Side-chain substitutions in an antibody against a DUF4258 protein

A phenylalanine on a strand of the target sat among several antibody side chains, with a lysine beside it in the sequence and an acidic helix nearby. The target was a DUF4258 domain-containing protein from the Microgenomates group, and the binder was an antibody Fv. All structures and binding effects described here were computed from modelled interfaces, not measured.

Target sequence: MIIFSDHALEQNKKRKIPKKRIIETVRNPEEILDSFKGRKLTRKQFGNKILEVVTTAEGLNTIIITQYYLGGDYESKIRQKN

Starting antibody: VH: QVQLVQSGAEVKKPGSSVKVSCKASGYTFTSYDMHWVRQAPGQGLEWMGWISTSSGATQYNEKFKGRVTITADKSTSTAYMELSSLRSEDTAVYYCAREKDHIDYWGQGTTVTVSS VL: DIQMTQSPSSLSASVGDRVTITCKASQNVYNYLAWYQQKPGKAPKSLISSASTLQSGVPSRFSGSGSGTDFTLTISSLQPEDFATYFCQQDIELPLTFGQGTKVEIK

The predicted pose of the binder on its target:
């Protein structure tokens, strides 16, 4: 089951990313990377943008922590390499 | 007993690079991730980056504009942080800190001094 | 980035005093808040995780409280070994960010 955290909902008030795109990225990612606290970064391209959704597992549930397009303000603060 | 033993102090010239090591013992190295955090003299703590010691995945503070490279060697249980194109404002104590959900242990720190 | 602001920047206290240090986050960090103690020339030591969870080996006179944006570290009866600088830190997202520190000095 996919669940939005309160943090993900609060962040999306500004970012206004369609939930359909967020769920699609989690269900059918084009790339998965590790992150801190045992999280996963899931990525999927939509047009000329790449959506990154940060997730963690809680039992059988997938918890969405936050989401953003790469190249935005949040991505500009974090560089990733695998 | 858990230990994070870092390499010794370094004095560097501007424009050069430094590579700090952090050797872990007393626990399973790949069970904890590693953060690198620095502290300039008289200043607070600044996060530099993170590595998954099991997968090698990294994330960096973009403030350093690609000057930081973090690696891990599973065979020696050692993490490394390399900072290139050194400037005087890079003078600081550099710490490794292990994390499993939260940071619970810090290395002793490595003083890097950048001066002409 | 999430800014962490501590108050006060320094304080003077006597052994036996009750000391409180506050930490404010620029946005909701829920309970993703840690406290560290640092003595001069030494690495930070983890005191509290998840706003209120005392780390192993940390004396019970230390406690953490708060959630959301406002957090407090309390030392119920200050001891000589507690004169140090204290930092809060959020870990809800990267980059990890720290408060500027609160120096606790002998009066």
């Amino acid at each position: 089951m996919i669940i939005f955290s309160d943090h993900a909902l609060e962040q999306n008030k500004k970012r206004k990313i369609p939930k359909k795109r967020i769920i699609e990225t989690v269900r059918n990612p084009e790339e998965i990377l590790d992150s801190f606290k045992g999280r996963k970064l899931t990525r999927k391209q939509f047009g000329n943008k790449i959506l990154e959704v940060v997730t963690t597992a809680e039992g059988l549930n997938t918890i969405i922590i936050t989401q953003y397009y790469l190249g935005g303000d949040y991505e500009s603060k974090i560089r990733q390499k695998n | 007993q858990v230990q994070l033993v870092q390499s010794g102090a370094e004095v560097k010239k501007p424009g050069s690079s430094v590579k700090v090591s952090c050797k872990a013992s007393g626990y399973t190295f790949t069970s904890y991730d590693m953060h690198w955090v620095r502290q300039a003299p008289g200043q607070g703590l600044e996060w530099m980056g993170w590595i998954s010691t099991s997968s090698g995945a990294t994330q960096y503070n973009e403030k350093f504009k690609g000057r930081v490279t973090i690696t891990a060697d599973k065979s020696t249980s050692t993490a490394y942080m390399e900072l290139s194109s050194l400037r005087s404002e890079d003078t600081a104590v550099y710490y490794c800190a292990r994390e499993k959900d939260h940071i619970d242990y810090w290395g002793q720190g490595t003083t890097v001094t950048v001066s002409s | 980035d999430i800014q962490m602001t501590q108050s006060p920047s320094s304080l003077s206290a006597s052994v036996g005093d009750r000391v409180t240090i506050t930490c404010k986050a620029s946005q909701n960090v829920y309970n993703y808040l840690a406290w560290y103690q640092q003595k001069p020339g030494k690495a930070p030591k983890s005191l509290i995780s998840s706003a209120s969870t005392l780390q192993s080996g940390v004396p019970s006179r230390f406690s953490g409280s708060g959630s959301g944006t406002d957090f407090t570290l309390t030392i119920s009866s200050l001891q000589p070994e507690d004169f140090a600088t204290y930092f809060c830190q959020q870990d809800i997202e990267l980059p990890l960010t720290f408060g500027q520190g609160t120096k606790v000095e002998i009066k």

Antibody residues carry the prefix H: or L: for the heavy or light chain and are numbered sequentially along each chain; residues without a prefix belong to the target. In the starting model, H:His35, H:Trp50, L:Leu94 and L:Leu96 surrounded Phe36, acidic residues from both chains met Lys37, and CDR-L1 lay against the helix bearing Asp6, His7 and Glu10. Each trial was compared with the parent sequence, the best design up to that point.

Trial 1 made H:His35Asp in CDR-H1, where the histidine had packed against Phe36. Predicted binding was greatly reduced. The variant could not be placed on the target with confidence, so its contacts were unknown. A short, charged side chain was probably a poor substitute for a ring beside a nonpolar phenyl group.

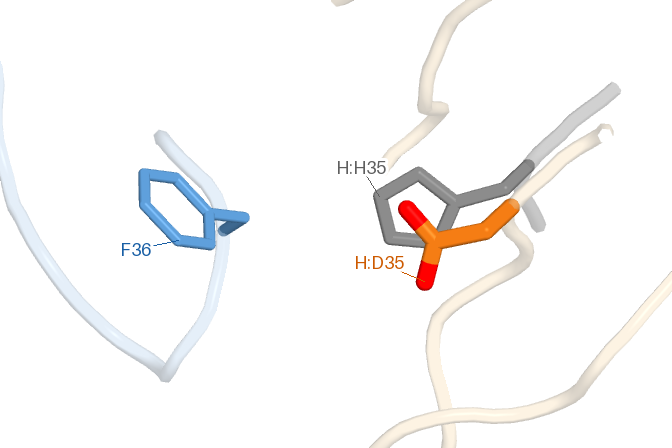
H:His35Asp beside Phe36, with the old side chain in gray, the new one in orange and target residues in blue. The close-ups each come from a single predicted structure, whose polar contacts are dashed; only those that persist from model to model count as bonds in the text.

Trial 2 reversed a charge in CDR-H3 with H:Asp101Lys. The aspartate had formed a salt bridge with Lys37 and a hydrogen bond to it through its own backbone. Predicted binding was essentially unchanged, and the parent sequence was retained. The backbone bond survived while the salt bridge disappeared, suggesting that this ion pair contributed little, perhaps because Lys37 had another partner in L:Asp91.

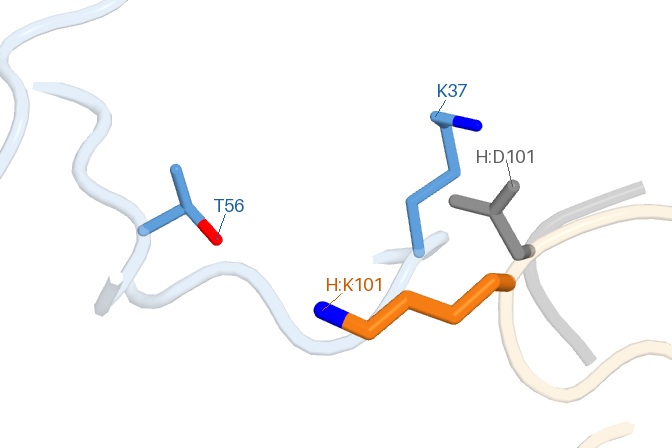
H:Asp101Lys with Lys37 and Thr56.

Trial 3 introduced L:Tyr30Leu in CDR-L1. The tyrosine had packed against Asp6 and His7 and made hydrogen bonds to Glu10 and the His7 backbone. The modelled interface improved, and this variant became the parent sequence. Leucine preserved the packing but not the hydrogen bonds. Nearby, L:Asn28 now bonded to His7 through its backbone and both packed against and bonded to Glu10, although some contacts with Lys77, Ile78 and Arg79 were lost. The smaller side chain may have let the loop settle more favorably against the helix.

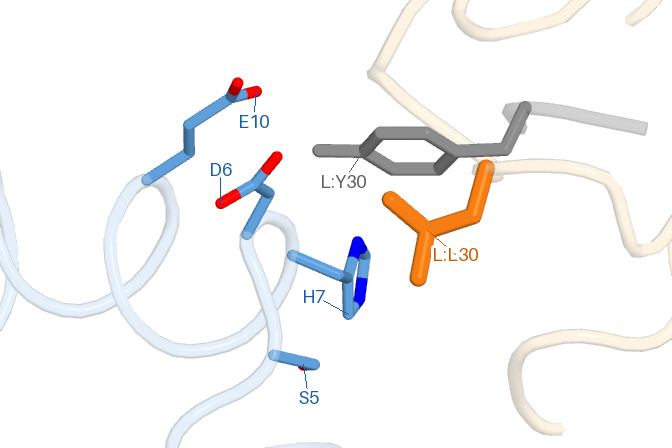
L:Tyr30Leu with Ser5, Asp6, His7 and Glu10.

Trial 4 combined H:Asp101Gln+L:Leu30Tyr, replacing a salt-bridge partner of Lys37 and the leucine resting on Asp6 and His7. The pair was predicted to be strongly deleterious. Glutamine kept only the backbone bond to Lys37. Tyrosine bonded to the backbone of Asp6 and His7, but L:Asn28 lost its hold on the helix. Since the salt bridge had seemed dispensable in trial 2, tyrosine was the likelier cause, although glutamine was not tested alone.

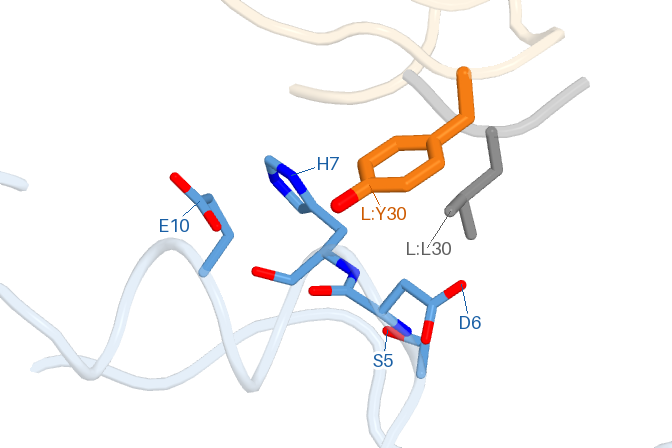
L:Leu30Tyr with Ser5, Asp6, His7 and Glu10.

In trial 5, L:Asp91Ala shortened a CDR-L3 residue that had packed against Lys37, formed a salt bridge with it and used its backbone to bond to Arg39. The substitution was expected to hurt binding. Alanine maintained the packing and the backbone bond, but the salt bridge was gone, as was the contact between L:Leu30 and Asp6. The comparison with trial 2 suggested that two ion pairs to the same lysine could differ in value, with the one from L:Asp91 mattering more.

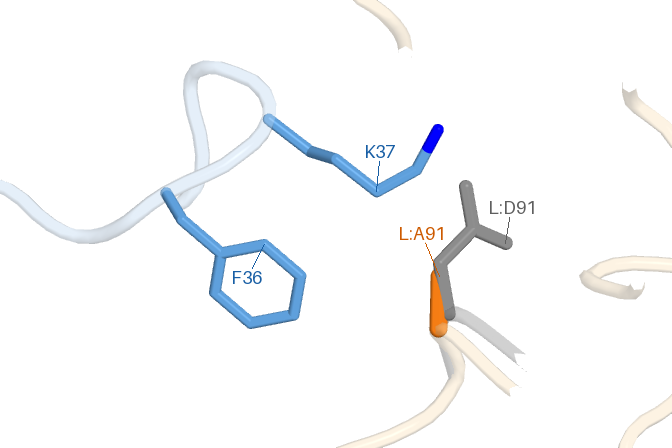
L:Asp91Ala with Phe36 and Lys37.

Trial 6 changed the same aspartate and its neighbor with L:Asp91Tyr+L:Ile92Gln. The isoleucine had packed against His7 and made a backbone hydrogen bond to Arg39. Predicted binding fell sharply, and no reliable bound arrangement emerged. Losing the charge opposite Lys37, adding a bulky ring and making a nonpolar contact polar could each have contributed.

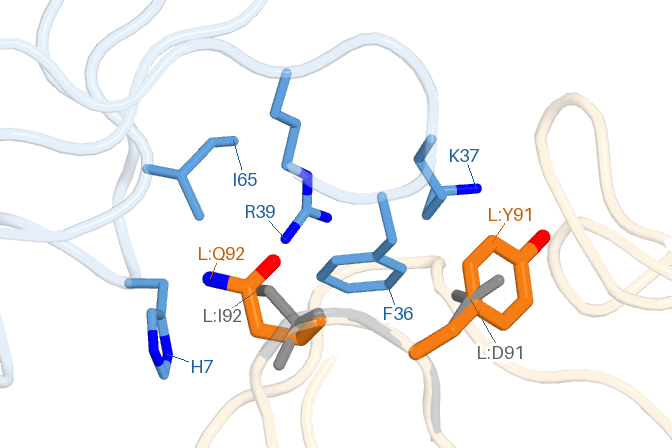
L:Asp91Tyr+L:Ile92Gln laid onto the parent's pose, with His7, Phe36, Lys37, Arg39 and Ile65.

Trial 7 paired H:Thr58Ala+L:Asn28Asp. The CDR-H2 threonine had only grazed Lys81, whereas the asparagine had engaged both His7 and Glu10. The modelled interface deteriorated. Alanine made a backbone-to-backbone hydrogen bond with Lys81. Aspartate kept the backbone bond to His7 but lost Glu10 and sat close to the like charge of Asp6, while L:Leu30 lost its packing on the helix. Repulsion from this acidic surface was a plausible cause, though the substitutions were not separated.

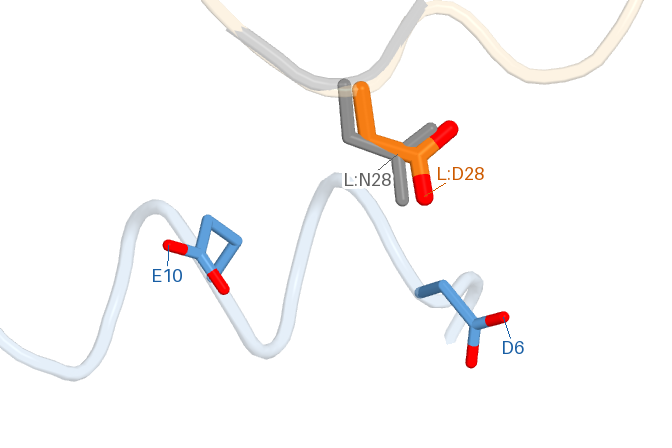
L:Asn28Asp with Asp6 and Glu10.

Trial 8 placed an aromatic ring in CDR-H3 with H:Glu99Phe. The glutamate had lain against Lys37 and accepted a hydrogen bond from its backbone. Predicted binding was much reduced. Phenylalanine packed against both Phe36 and Lys37 but could not make that bond. H:Trp50 also lost contact with Asp34, and H:Asp101 lost its salt bridge. The added packing apparently did not compensate for leaving a backbone group without its polar partner.

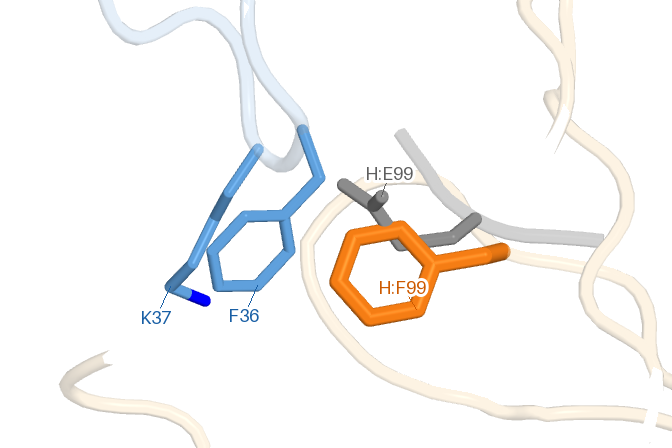
H:Glu99Phe with Phe36 and Lys37.

Trial 9 tested L:Leu30Phe, at the position that packed against Asp6 and His7. This was expected to hurt binding considerably. Phenylalanine touched the same residues, but the backbone hydrogen bonds from L:Asn28 to His7 and from L:Asp91 to Arg39 were lost. Because phenylalanine lacks the hydroxyl of tyrosine, the result pointed to the bulk of the ring as the difficulty with both.

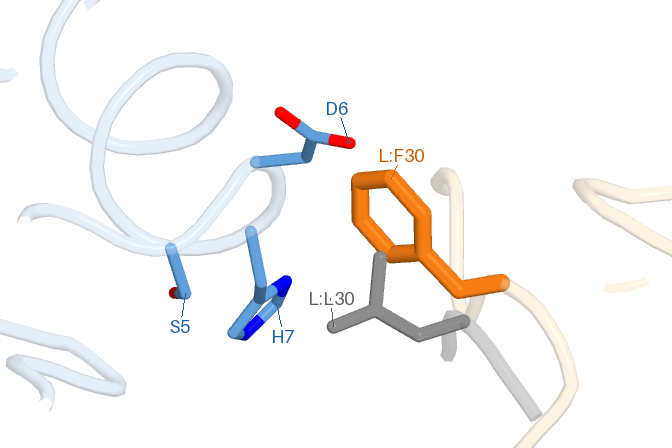
L:Leu30Phe with Ser5, Asp6 and His7.

Trial 10 made L:Leu30Tyr+L:Glu93Ser, altering the leucine on the helix and a CDR-L3 glutamate that had hydrogen-bonded to His7. The modelled interface deteriorated markedly. Serine lost that bond and merely brushed Phe36 and Arg39. Tyrosine bonded to Glu10 and the helix backbone, yet L:Asn28 again lost its backbone bond to His7. This fitted the earlier behavior of rings at this position, leaving the serine's share uncertain.

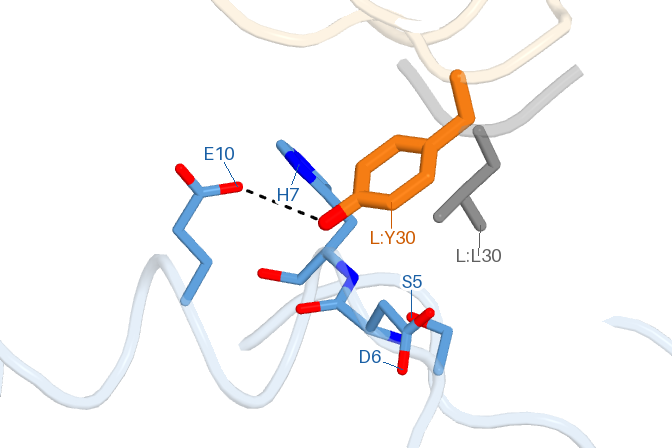
L:Leu30Tyr with Ser5, Asp6, His7 and Glu10.

Trial 11 addressed CDR-H2 with H:Ala57Asp+H:Gln59Leu. The alanine had been in faint contact with Asp34, and the glutamine had packed against and hydrogen-bonded to Ser35. Together they were predicted to be highly deleterious. Aspartate bonded to the Asp34 backbone but brought two negative charges close together, while leucine packed on Ser35 without a hydrogen bond. Some contacts with Lys37, Asp6 and Glu10 also disappeared. Either the repulsion or the missing bond to Ser35 could have unsettled the interface.

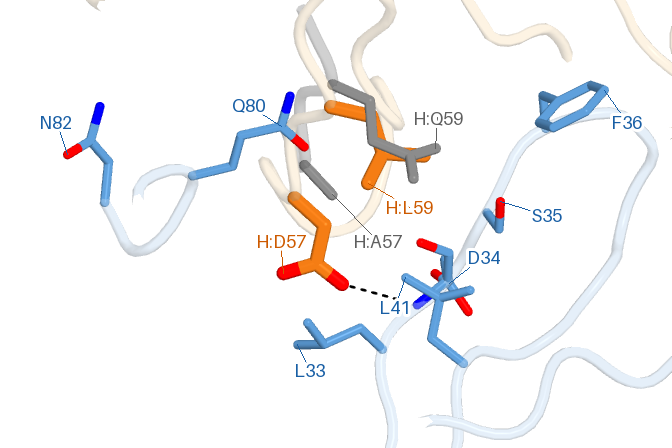
H:Ala57Asp+H:Gln59Leu with nearby residues including Asp34, Ser35 and Phe36.

Trial 12 put the opposite charge on the alanine beside Asp34, with H:Ala57Lys. Predicted binding was reduced. Lysine formed no salt bridge with Asp34, instead packing against Leu33 and bonding to Gln80. Meanwhile, H:Ser55 lost its bond to Asp34, H:Gln59 its packing on Ser35, and L:Asn28 its bond to Glu10. Taken with trial 11, this suggested that a larger, charged residue here disturbed existing contacts, whichever its sign.

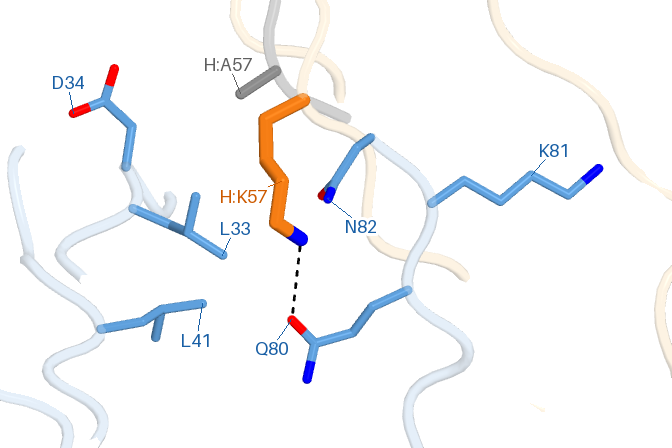
H:Ala57Lys with nearby residues including Leu33, Asp34 and Gln80.

Trial 13 combined L:Asn28Ala+L:Leu94Phe. The asparagine had contacted His7 and Glu10, and the leucine had packed against Phe36. Predicted binding was greatly reduced, and the complex was too uncertain for contacts to be assigned. Alanine may have been too short to reach Glu10, or phenylalanine too large for the space beside Phe36.

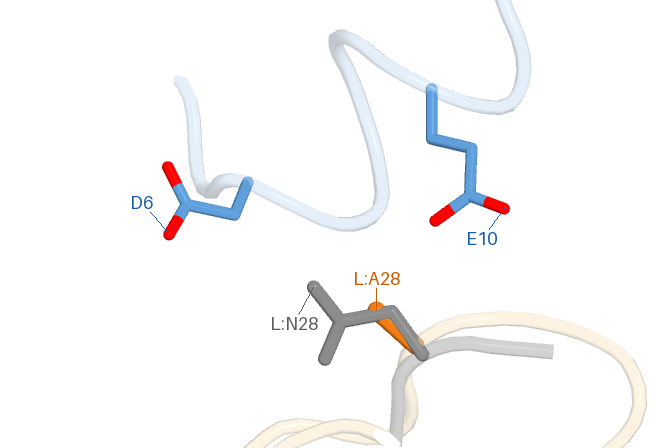
L:Asn28Ala with Asp6 and Glu10.

Trial 14 introduced H:Ser52Arg+L:Leu30Phe, replacing a CDR-H2 serine at the edge of Asp34 and the leucine against Asp6 and His7. The pair was expected to hurt binding severely, and gave no dependable model of the complex. Phenylalanine alone had already been predicted to be strongly deleterious, so little could be learned about arginine except that it offered no rescue.

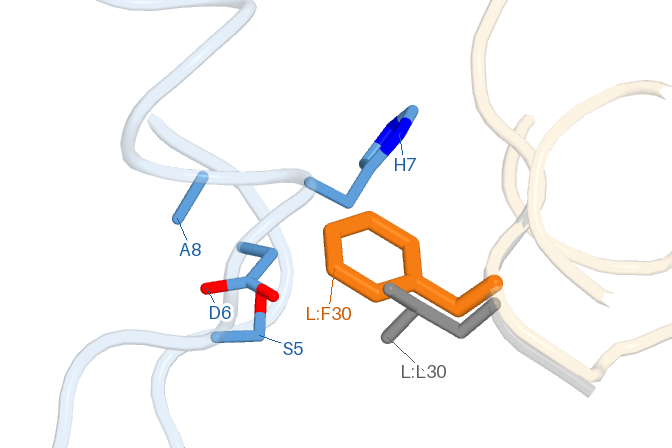
L:Leu30Phe laid onto the parent's pose, with Ser5, Asp6, His7 and Ala8.

Trial 15 made L:Asn28Leu+L:Tyr32Asp in CDR-L1. The asparagine had bonded to His7 and Glu10, and the tyrosine had packed against Lys37. Predicted binding was improved, and both substitutions were carried forward. Leucine packed against Asp6 and Glu10, with its backbone bonding to His7 and Glu10. Aspartate formed salt bridges with Lys37 and Arg39. L:Asp91 gained a backbone bond to Lys37, while H:Asp101 lost its bonds to that residue. Uncharged packing on the acidic helix and a negative charge facing the basic pair were both plausible benefits, but neither was isolated.

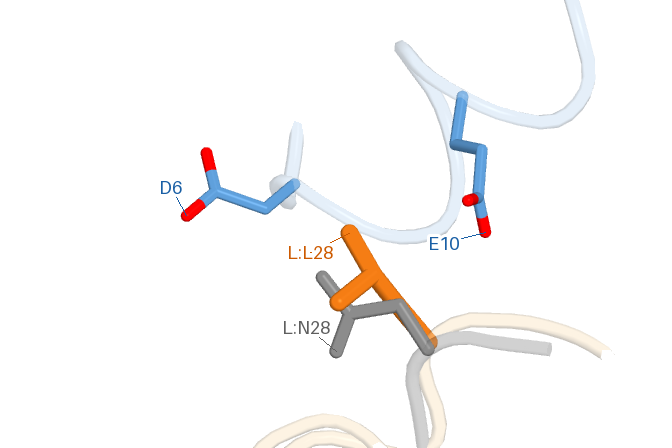
L:Asn28Leu with Asp6 and Glu10.

The best design therefore carried L:Asn28Leu+L:Tyr30Leu+L:Tyr32Asp, all in CDR-L1, with the heavy chain unaltered. Its predicted binding was greatly improved over the start, and the modelled interface was of moderate confidence.

Final antibody: VH: QVQLVQSGAEVKKPGSSVKVSCKASGYTFTSYDMHWVRQAPGQGLEWMGWISTSSGATQYNEKFKGRVTITADKSTSTAYMELSSLRSEDTAVYYCAREKDHIDYWGQGTTVTVSS VL: DIQMTQSPSSLSASVGDRVTITCKASQLVLNDLAWYQQKPGKAPKSLISSASTLQSGVPSRFSGSGSGTDFTLTISSLQPEDFATYFCQQDIELPLTFGQGTKVEIK

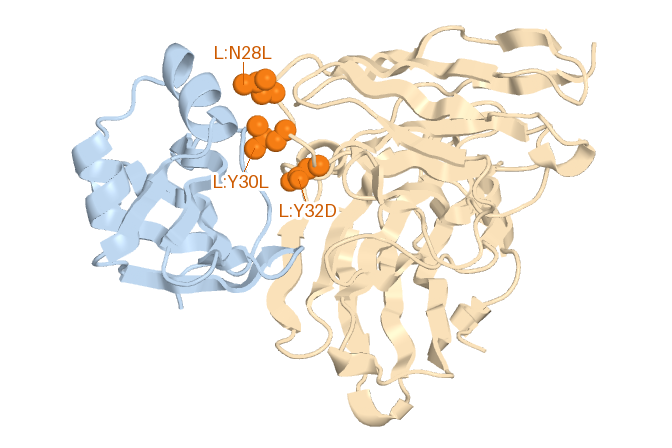
The final complex, with the target in pale blue, the antibody in pale orange and the side chains that differ from the start as orange spheres.

For this target, the predictions favored a binder that enclosed Phe36 with rings and aliphatic side chains, as H:His35, H:Trp50, L:Leu94 and L:Leu96 did. They favored acidic residues toward Lys37 and Arg39, supplied by L:Asp91 and L:Asp32, and a hydrogen-bond acceptor such as H:Glu99 for the Lys37 backbone, whereas the charge of H:Asp101 appeared dispensable. Against the helix, the preferred design used L:Leu28 and L:Leu30 for packing, with backbone bonds to His7 and Glu10. Along Asp34 and Ser35, it kept the neutral polar H:Ser55 and H:Gln59 and the small H:Ala57.

The predictions argued against an aromatic ring in place of L:Leu30 or H:Glu99, an aspartate beside Phe36 in place of H:His35, and a long, charged replacement for H:Ala57. Less certainly, since the evidence came from paired substitutions, they also disfavored new negative charges near Asp6 or Asp34.